Biochemist: A methionine sits on a strand in the middle of the site, with both helices of a 63-residue minibinder lying over it. The target is a Legionella protein containing a C-type lysozyme inhibitor domain.

The target sequence is: MKKAVFLVTLLLTSAVFAYTDYKLGGQYDCEGNEIGTGNVFKCTLTIKKTGETYASMAICDNGNAYTGTGIYDANTHFLSSGFINPKKLDETGIAMSHVKRDGSMESTWTYINKTTIARTRCIPHEKAK

The starting binder is: SVKFSPPVQKELDRLMEAYFDVLDAEDEVENSPDGSEDESKKLGKKAMSIMAQVQDVASEAAQ

Backbone model:
Amino acid sequence: MKKAVFLVTLLLTSAVFAYTDYKLGGQYDCEGNEIGTGNVFKCTLTIKKTGETYASMAICDNGNAYTGTGIYDANTHFLSSGFINPKKLDETGIAMSHVKRDGSMESTWTYINKTTIARTRCIPHEKAK
Amino acid sequence: SVKFSPPVQKELDRLMEAYFDVLDAEDEVENSPDGSEDESKKLGKKAMSIMAQVQDVASEAAQ
Repeated sequence: MKKAVFLVTLLLTSAVFAYTDYKLGGQYDCEGNEIGTGNVFKCTLTIKKTGETYASMAICDNGNAYTGTGIYDANTHFLSSGFINPKKLDETGIAMSHVKRDGSMESTWTYINKTTIARTRCIPHEKAK
Repeated sequence: SVKFSPPVQKELDRLMEAYFDVLDAEDEVENSPDGSEDESKKLGKKAMSIMAQVQDVASEAAQ
């Protein structure tokens, strides 16, 4: 009887969870243009909350990988991140990601010591299908 | 589009999970009353090592 009540409660809460606005976390399909060359790049981005911060890892179609740490402001829906490529330290930078109601993100980013801004758009993997 | 063979993707997924697990462990140490700065620092270095392994796998697979 308690297991049956738990099962019903879980089904109702699962429906509520599917209705979450401004979801941050999970996997994303991302596309942007490189600073300088303007070449299109694509990455798979994974974001997970790790304590008070968000950890991220991007793996890109050019073989580059980046990890980052971000602070999320739930009032503005902005994730502010620092990122690094451990094999290319001059590809260390910052990003501002605006989390939209549907869970997609629009990001502006740059490398340390650069004066131009690049843009990247990310769509949650479950919605990219 | 990002396309890796299934064995390569499985290895990348394993490394990503390990990376996040190390960060979760670091968070636990930092919130522990008995947590040591040396342990936290070692976990941070382990996270960096996993990041480097991900980069090696991704760059080799992209060639």

How do they meet?

Structural biologist: Every structure and binding effect here is a prediction, with no binder made or assayed. That methionine is the target's Met57, touched by binder Met16 and Tyr19 from helix 1 and Val54 from helix 2. Nearby, target Ile59 meets binder Phe4, Leu12 and Val54. Binder Asp24 and Asp56 form salt bridges with target Lys48 and Lys87, respectively. Each trial swaps residues in the best binder so far, the template, which changes only when a variant improves on it.

Biochemist: What does Val54→Met do in helix 2?

Structural biologist: Predicted affinity is much lower. Valine touches target Met57 and Ile59, whereas methionine keeps only Met57. A short, branched side chain seems to fit this spot better than a long, flexible one.

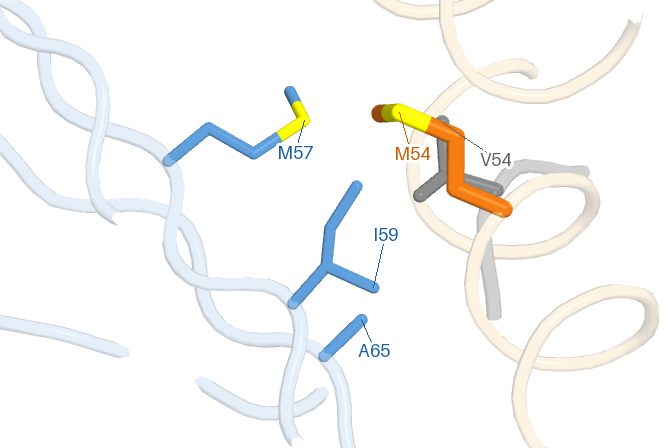
Val54→Met is shown with the old side chain in gray, the new one in orange, and target Met57, Ile59 and Ala65 in blue. These views use one predicted model apiece and draw its polar contacts as dashes; the text follows the consensus of the predictions, so the two can differ.

Biochemist: How about Phe4→Leu + Phe20→Leu + Ala62→Met?

Structural biologist: Computed binding goes down sharply. In the binder's opening loop, Leu4 loses target Ile59. On helix 1, Leu20 keeps target Lys48 but trades Thr46 and Ala55 for Met57. Binder Met62 settles against target Asp61 and Gly63, while binder Met51 leaves target Pro86. Losing the broad aromatic rings may be the cost, though the swaps aren't separated.

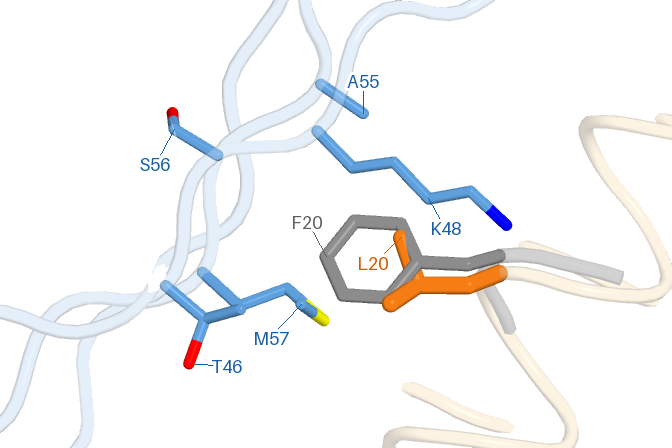
Phe20→Leu is shown with target Thr46, Lys48, Ala55 and Met57.

Biochemist: And Ala58→Tyr, toward the end of helix 2?

Structural biologist: That is a far poorer predicted binder. Alanine rests against target Gly63, and the tyrosine can't be placed reliably. So close to the target's backbone, there is probably too little room for a large ring.

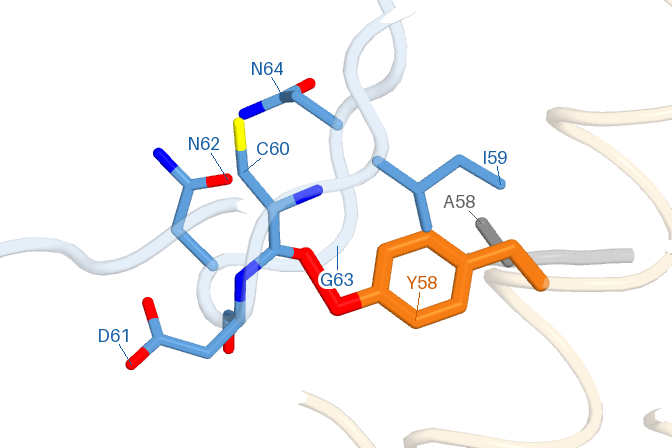
Ala58→Tyr appears beside the target stretch from Ile59 to Asn64.

Biochemist: What comes of Leu12→Ile + Phe20→His + Ala58→Ile?

Structural biologist: Predicted affinity is lower. On helix 1, Ile12 only grazes target Ile59, and His20 keeps target Lys48 but loses Thr46 and Ala55. Binder Ile58 adds target Ile59, Asn64 and Ala65. The thinner packing along helix 1 may outweigh that gain, but no single swap can be blamed.

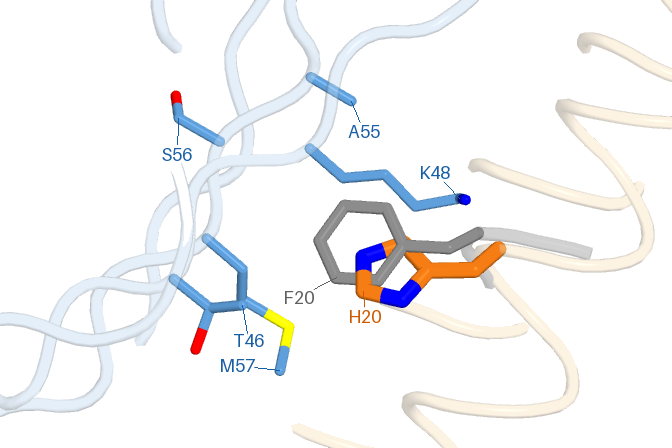
Phe20→His is drawn with target Thr46, Lys48 and Ala55.

Biochemist: What happens with Met16→Val in helix 1?

Structural biologist: Computed binding stays about level, so the template stands. Methionine lies against target Thr46 and Met57, which the shorter valine hardly reaches. Binder Phe20 picks up target Ser56 and Met57, perhaps making up the difference.

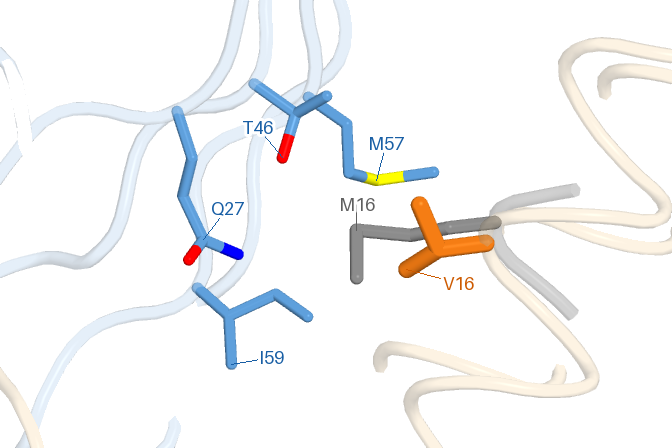
Met16→Val appears with target Thr46, Met57 and Ile59.

Biochemist: And Met51→Leu in helix 2?

Structural biologist: It is predicted to diminish binding. Leucine keeps methionine's contacts with target Thr67 and Pro86 and even adds Tyr66, so the contacts don't explain the loss.

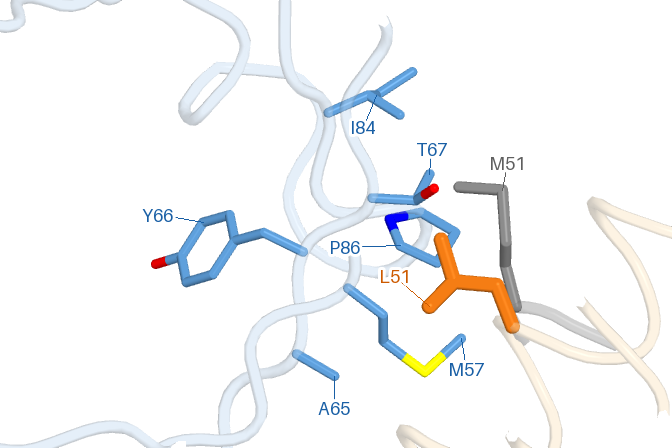
Met51→Leu is shown among target Tyr66, Thr67 and Pro86.

Biochemist: How does the trial of Ser1→His + Val2→Leu + Asp27→Glu turn out?

Structural biologist: Predicted affinity is essentially unchanged. Binder Ser1 has no stable partner, whereas histidine hydrogen-bonds to target Asp29 and touches target His125. The longer Glu27 on helix 1 reaches target Thr50 and hydrogen-bonds to the backbone of target Gly51. Binder Leu2, however, loses target Lys42. The new contacts bring no net gain, and the swaps aren't kept.

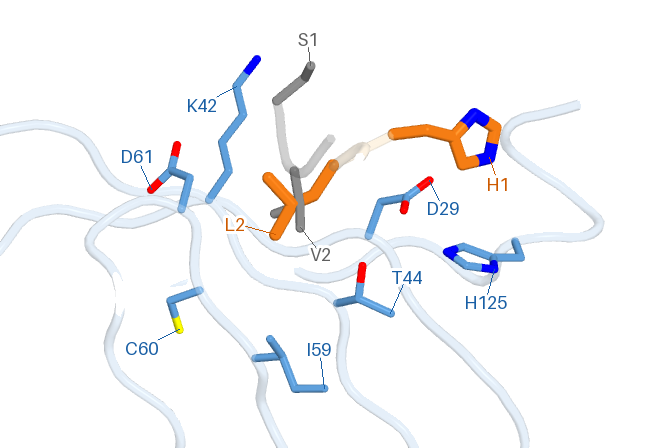
Ser1→His + Val2→Leu are drawn with target Asp29, Lys42, Cys60, Asp61 and His125.

Biochemist: What about Ser1→Tyr alone?

Structural biologist: Computed binding goes down. Unlike serine, tyrosine leans on target Asp29 and Lys42, with a backbone hydrogen bond to that aspartate. Those additions don't account for the drop, but they show that extra contact at the binder's tip need not help.

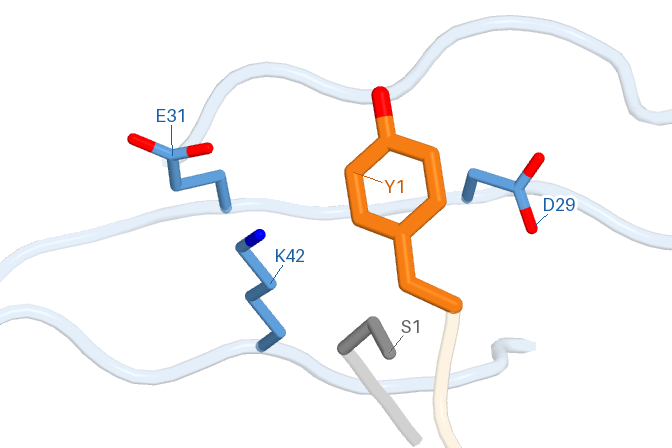
Ser1→Tyr appears near target Asp29, Glu31 and Lys42.

Biochemist: What does Val2→Ile + Ala58→Val + Ser59→Lys give?

Structural biologist: A better predicted binder, which becomes the template. Binder Ile2 keeps valine's partners, target Lys42, Cys43, Cys60 and Asp61. Binder Val58 extends beyond target Gly63 to Ile59 and Asn64, while the neighboring Lys59 gives up serine's backbone hydrogen bond to that glycine. Binder Tyr19 also gains a hydrogen bond to target Thr67. A little more nonpolar bulk at position 58 plausibly helps, but the credit belongs to the set.

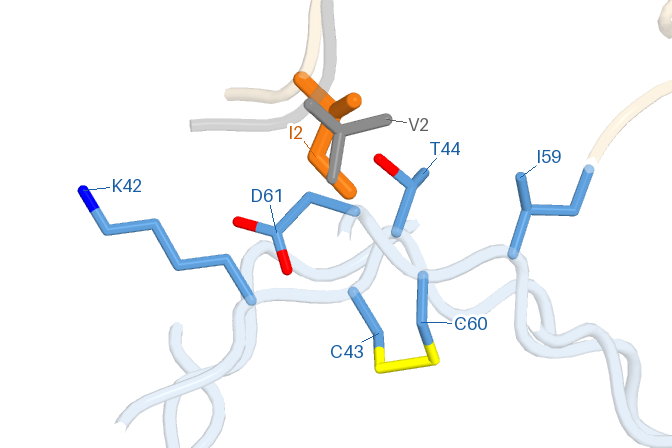
Val2→Ile is shown with target Lys42, Cys43, Cys60 and Asp61.

Biochemist: On that template, how does Phe4→Ile + Val54→Trp + Val58→Gln fare?

Structural biologist: Predicted affinity is far lower. The outgoing residues all touch target Ile59, and none of their replacements can be positioned with confidence. Removing a ring, crowding in tryptophan and adding a polar amide could each disturb that hydrophobic cluster.

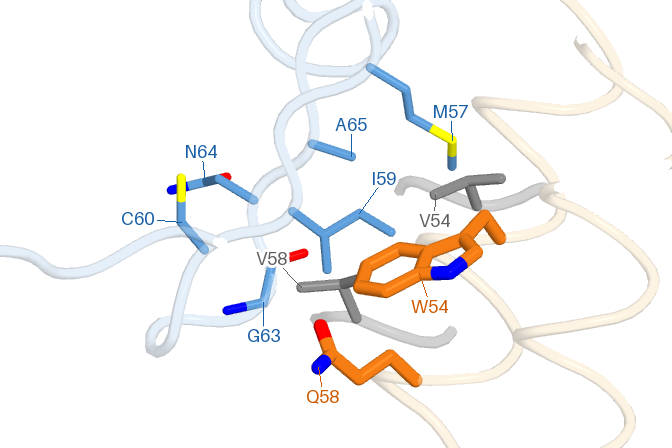
Val54→Trp + Val58→Gln appear with target Met57, Ile59, Gly63 and Asn64.

Biochemist: And Gln55→Ala in helix 2?

Structural biologist: Computed binding hardly moves. Glutamine hydrogen-bonds to target Asn85 and to the backbone of target Gly63 and Ala65, while alanine merely touches target Lys87. Those bonds may earn little because water can satisfy the same groups when the proteins are apart.

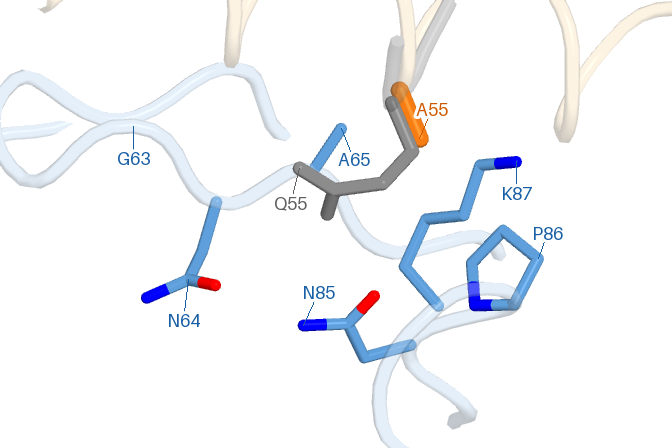
Gln55→Ala is drawn with target Gly63, Ala65, Asn85 and Lys87.

Biochemist: What if the swap is Gln55→Ser?

Structural biologist: It is a comparable predicted binder. Serine also keeps only target Lys87, and its short hydroxyl side chain recovers none of glutamine's hydrogen bonds. The position appears to tolerate small residues, though the template retains glutamine.

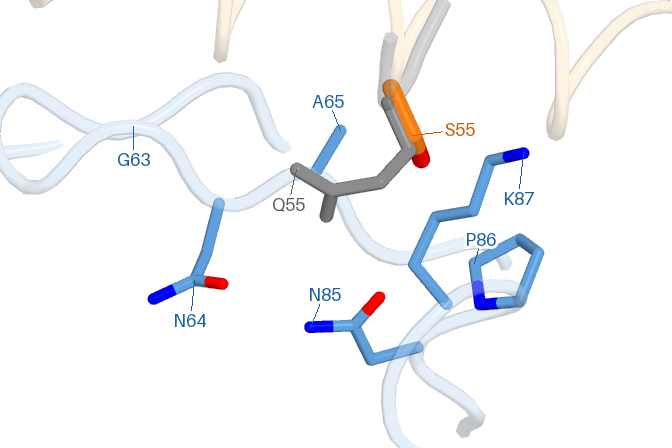
Gln55→Ser is shown beside target Gly63, Ala65, Asn85 and Lys87.

Biochemist: How about Asp24→Glu in helix 1?

Structural biologist: Predicted affinity is about the same. Either acid forms the salt bridge with target Lys48, whose flexible side chain presumably accommodates the extra length.

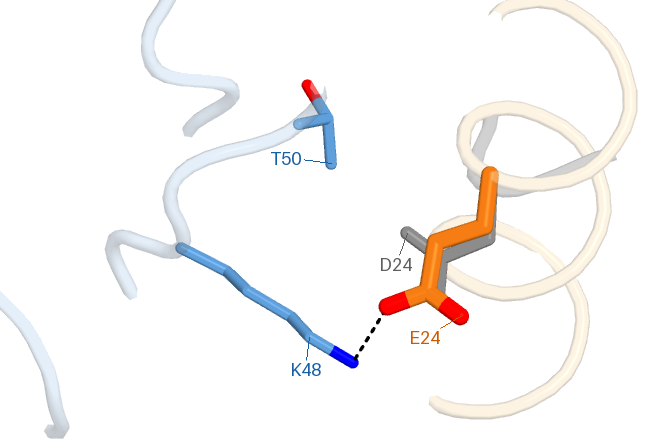
Asp24→Glu appears with target Lys48 and Thr50.

Biochemist: What follows from Phe20→Leu + Val54→Ile + Asp56→Glu?

Structural biologist: Together they are predicted to diminish binding greatly. Binder Leu20 holds target Lys48 but loses Thr46 and Ala55. On helix 2, Ile54 still meets target Met57 and Ile59, and Glu56 preserves the salt bridge to target Lys87, although binder Gln55 loses its bond to target Asn85. Suspicion falls again on the missing ring, but extra bulk at position 54 could also matter.

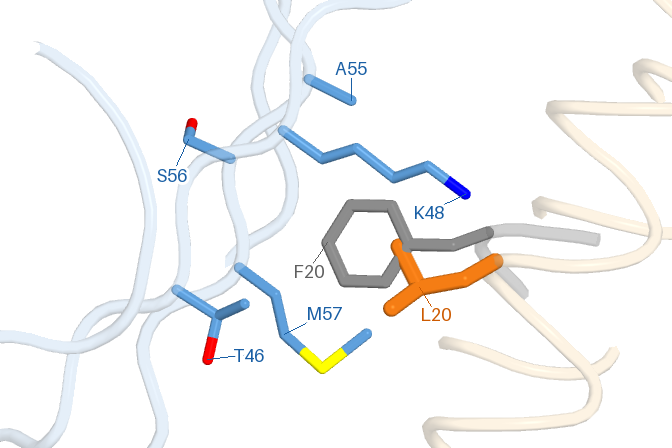
Phe20→Leu is drawn among target Thr46, Lys48, Ala55 and Ser56.

Biochemist: And Asp27→His, farther along helix 1?

Structural biologist: That makes a poorer predicted binder. Aspartate only brushes target Thr50 and Gly51, while histidine rests on the glycine. Elsewhere, binder Ile2 loses target Lys42 and binder Val58 loses target Asn64. Those shifts or the missing negative charge might be responsible, but the local contact offers no explanation.

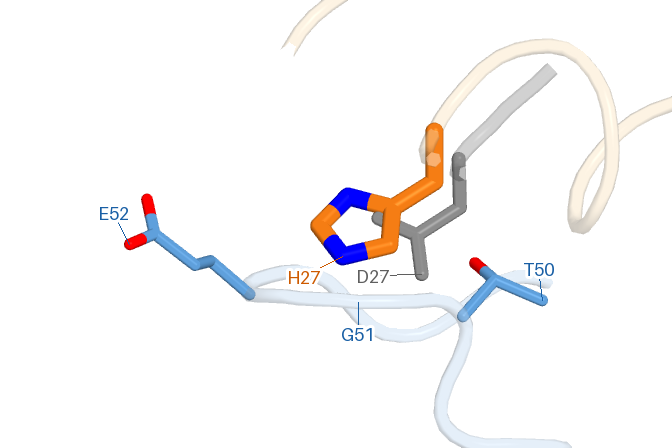
Asp27→His is shown near target Thr50, Gly51 and Glu52.

Biochemist: What comes of Ser36→Asp + Gln55→Ala + Lys59→Ser?

Structural biologist: Predicted affinity is little changed. Binder position 36, in a loop, has no lasting target contact either way. Binder Ala55 sheds glutamine's hydrogen bonds and touches target Pro86 and Lys87, and binder Ser59 also meets that lysine. This suggests the binder's Lys59 is dispensable, though it stays in the template.

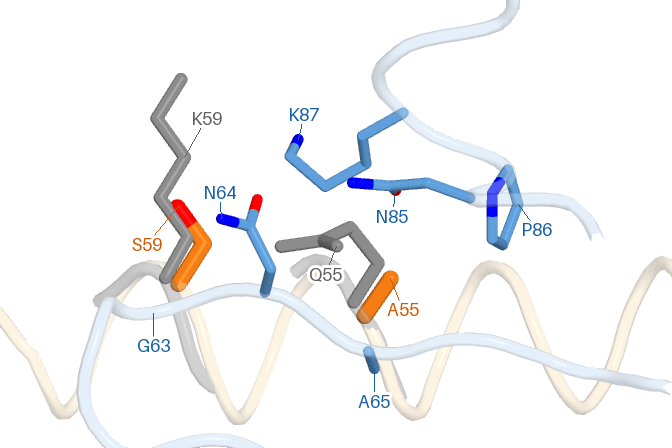
Gln55→Ala + Lys59→Ser appear with target Gly63, Pro86 and Lys87.

Biochemist: What does Tyr19→Phe do in helix 1?

Structural biologist: It is predicted to boost binding, and it joins the template. The ring stays on target Met57, and packing against target Thr67 replaces the hydrogen bond to it. Binder Phe20 also gains target Ser56. The hydroxyl may cost more to strip of water than its bond repays, so a plain aromatic ring would suit this surface better.

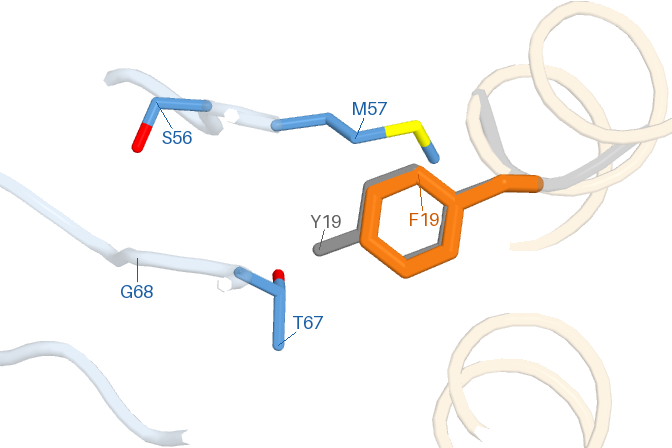
Tyr19→Phe is drawn with target Ser56, Met57 and Thr67.

Biochemist: How does Met16→Thr + Asn31→Lys + Ser32→Ala compare?

Structural biologist: Computed binding holds steady. Binder Thr16 keeps target Met57 but loses Thr46, and positions 31 and 32, where helix 1 runs into a loop, have no stable target partner. As with valine, methionine's reach seems unnecessary.

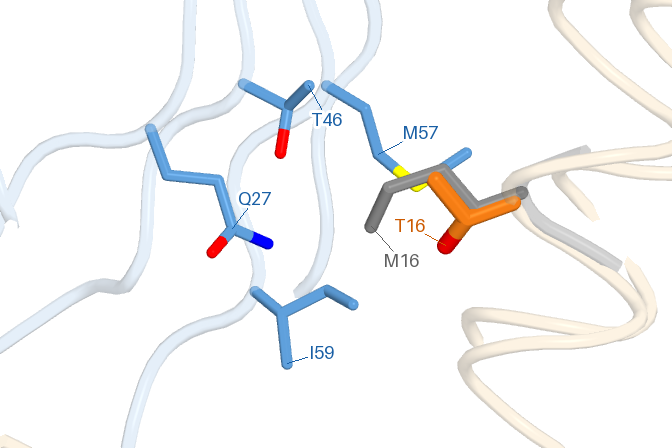
Met16→Thr is shown with target Thr46, Met57 and Ile59.

Biochemist: And Met16→Thr + Asn31→Lys + Gln55→Ala?

Structural biologist: It is an equivalent predicted binder, or nearly so. Binder Thr16 again keeps only target Met57, binder Lys31 finds no partner, and binder Ala55 keeps only target Lys87. Positions 16 and 55 apparently tolerate trimming even together.

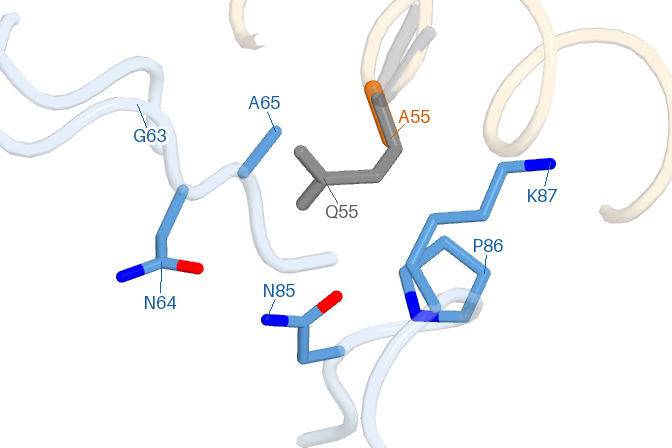
Gln55→Ala appears among target Asn64, Asn85, Pro86 and Lys87.

Biochemist: Which design is best overall?

Structural biologist: The one carrying Val2→Ile + Tyr19→Phe + Ala58→Val + Ser59→Lys. Its predicted affinity is much higher than the starting binder's, and its interface is modelled with confidence.

Its sequence is: SIKFSPPVQKELDRLMEAFFDVLDAEDEVENSPDGSEDESKKLGKKAMSIMAQVQDVVKEAAQ

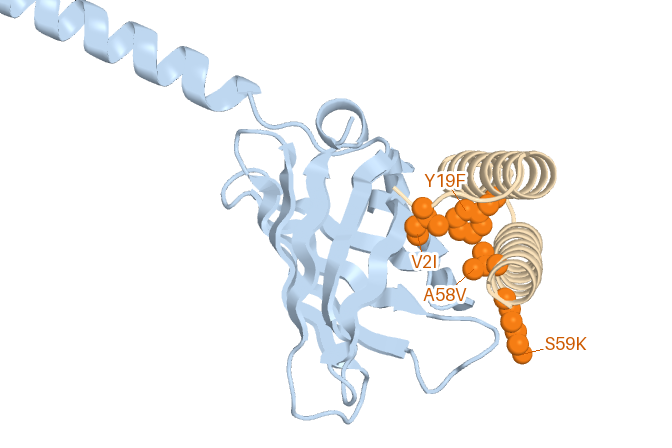
The final complex shows the target in pale blue and the binder in pale orange, with side chains that differ from the start as orange spheres.

Biochemist: So what does this target want from a binder?

Structural biologist: The predictions favor a closely fitted hydrophobic cover over target Met57 and Ile59. On the binder, that means phenylalanine at 19, methionine at 51 and compact valines at 54 and 58. Phenylalanines at 4 and 20 look worth keeping, as does isoleucine at 2, though the evidence for these and for Val58 comes from combined swaps. Acids at 24 and 56 pair with the target's lysines, while positions 16 and 55 accept smaller residues. The predictions argue against bulky side chains at 54 or 58, leucine at 51, tyrosine at 1 and histidine at 27, and against assuming that another hydrogen bond means an improvement.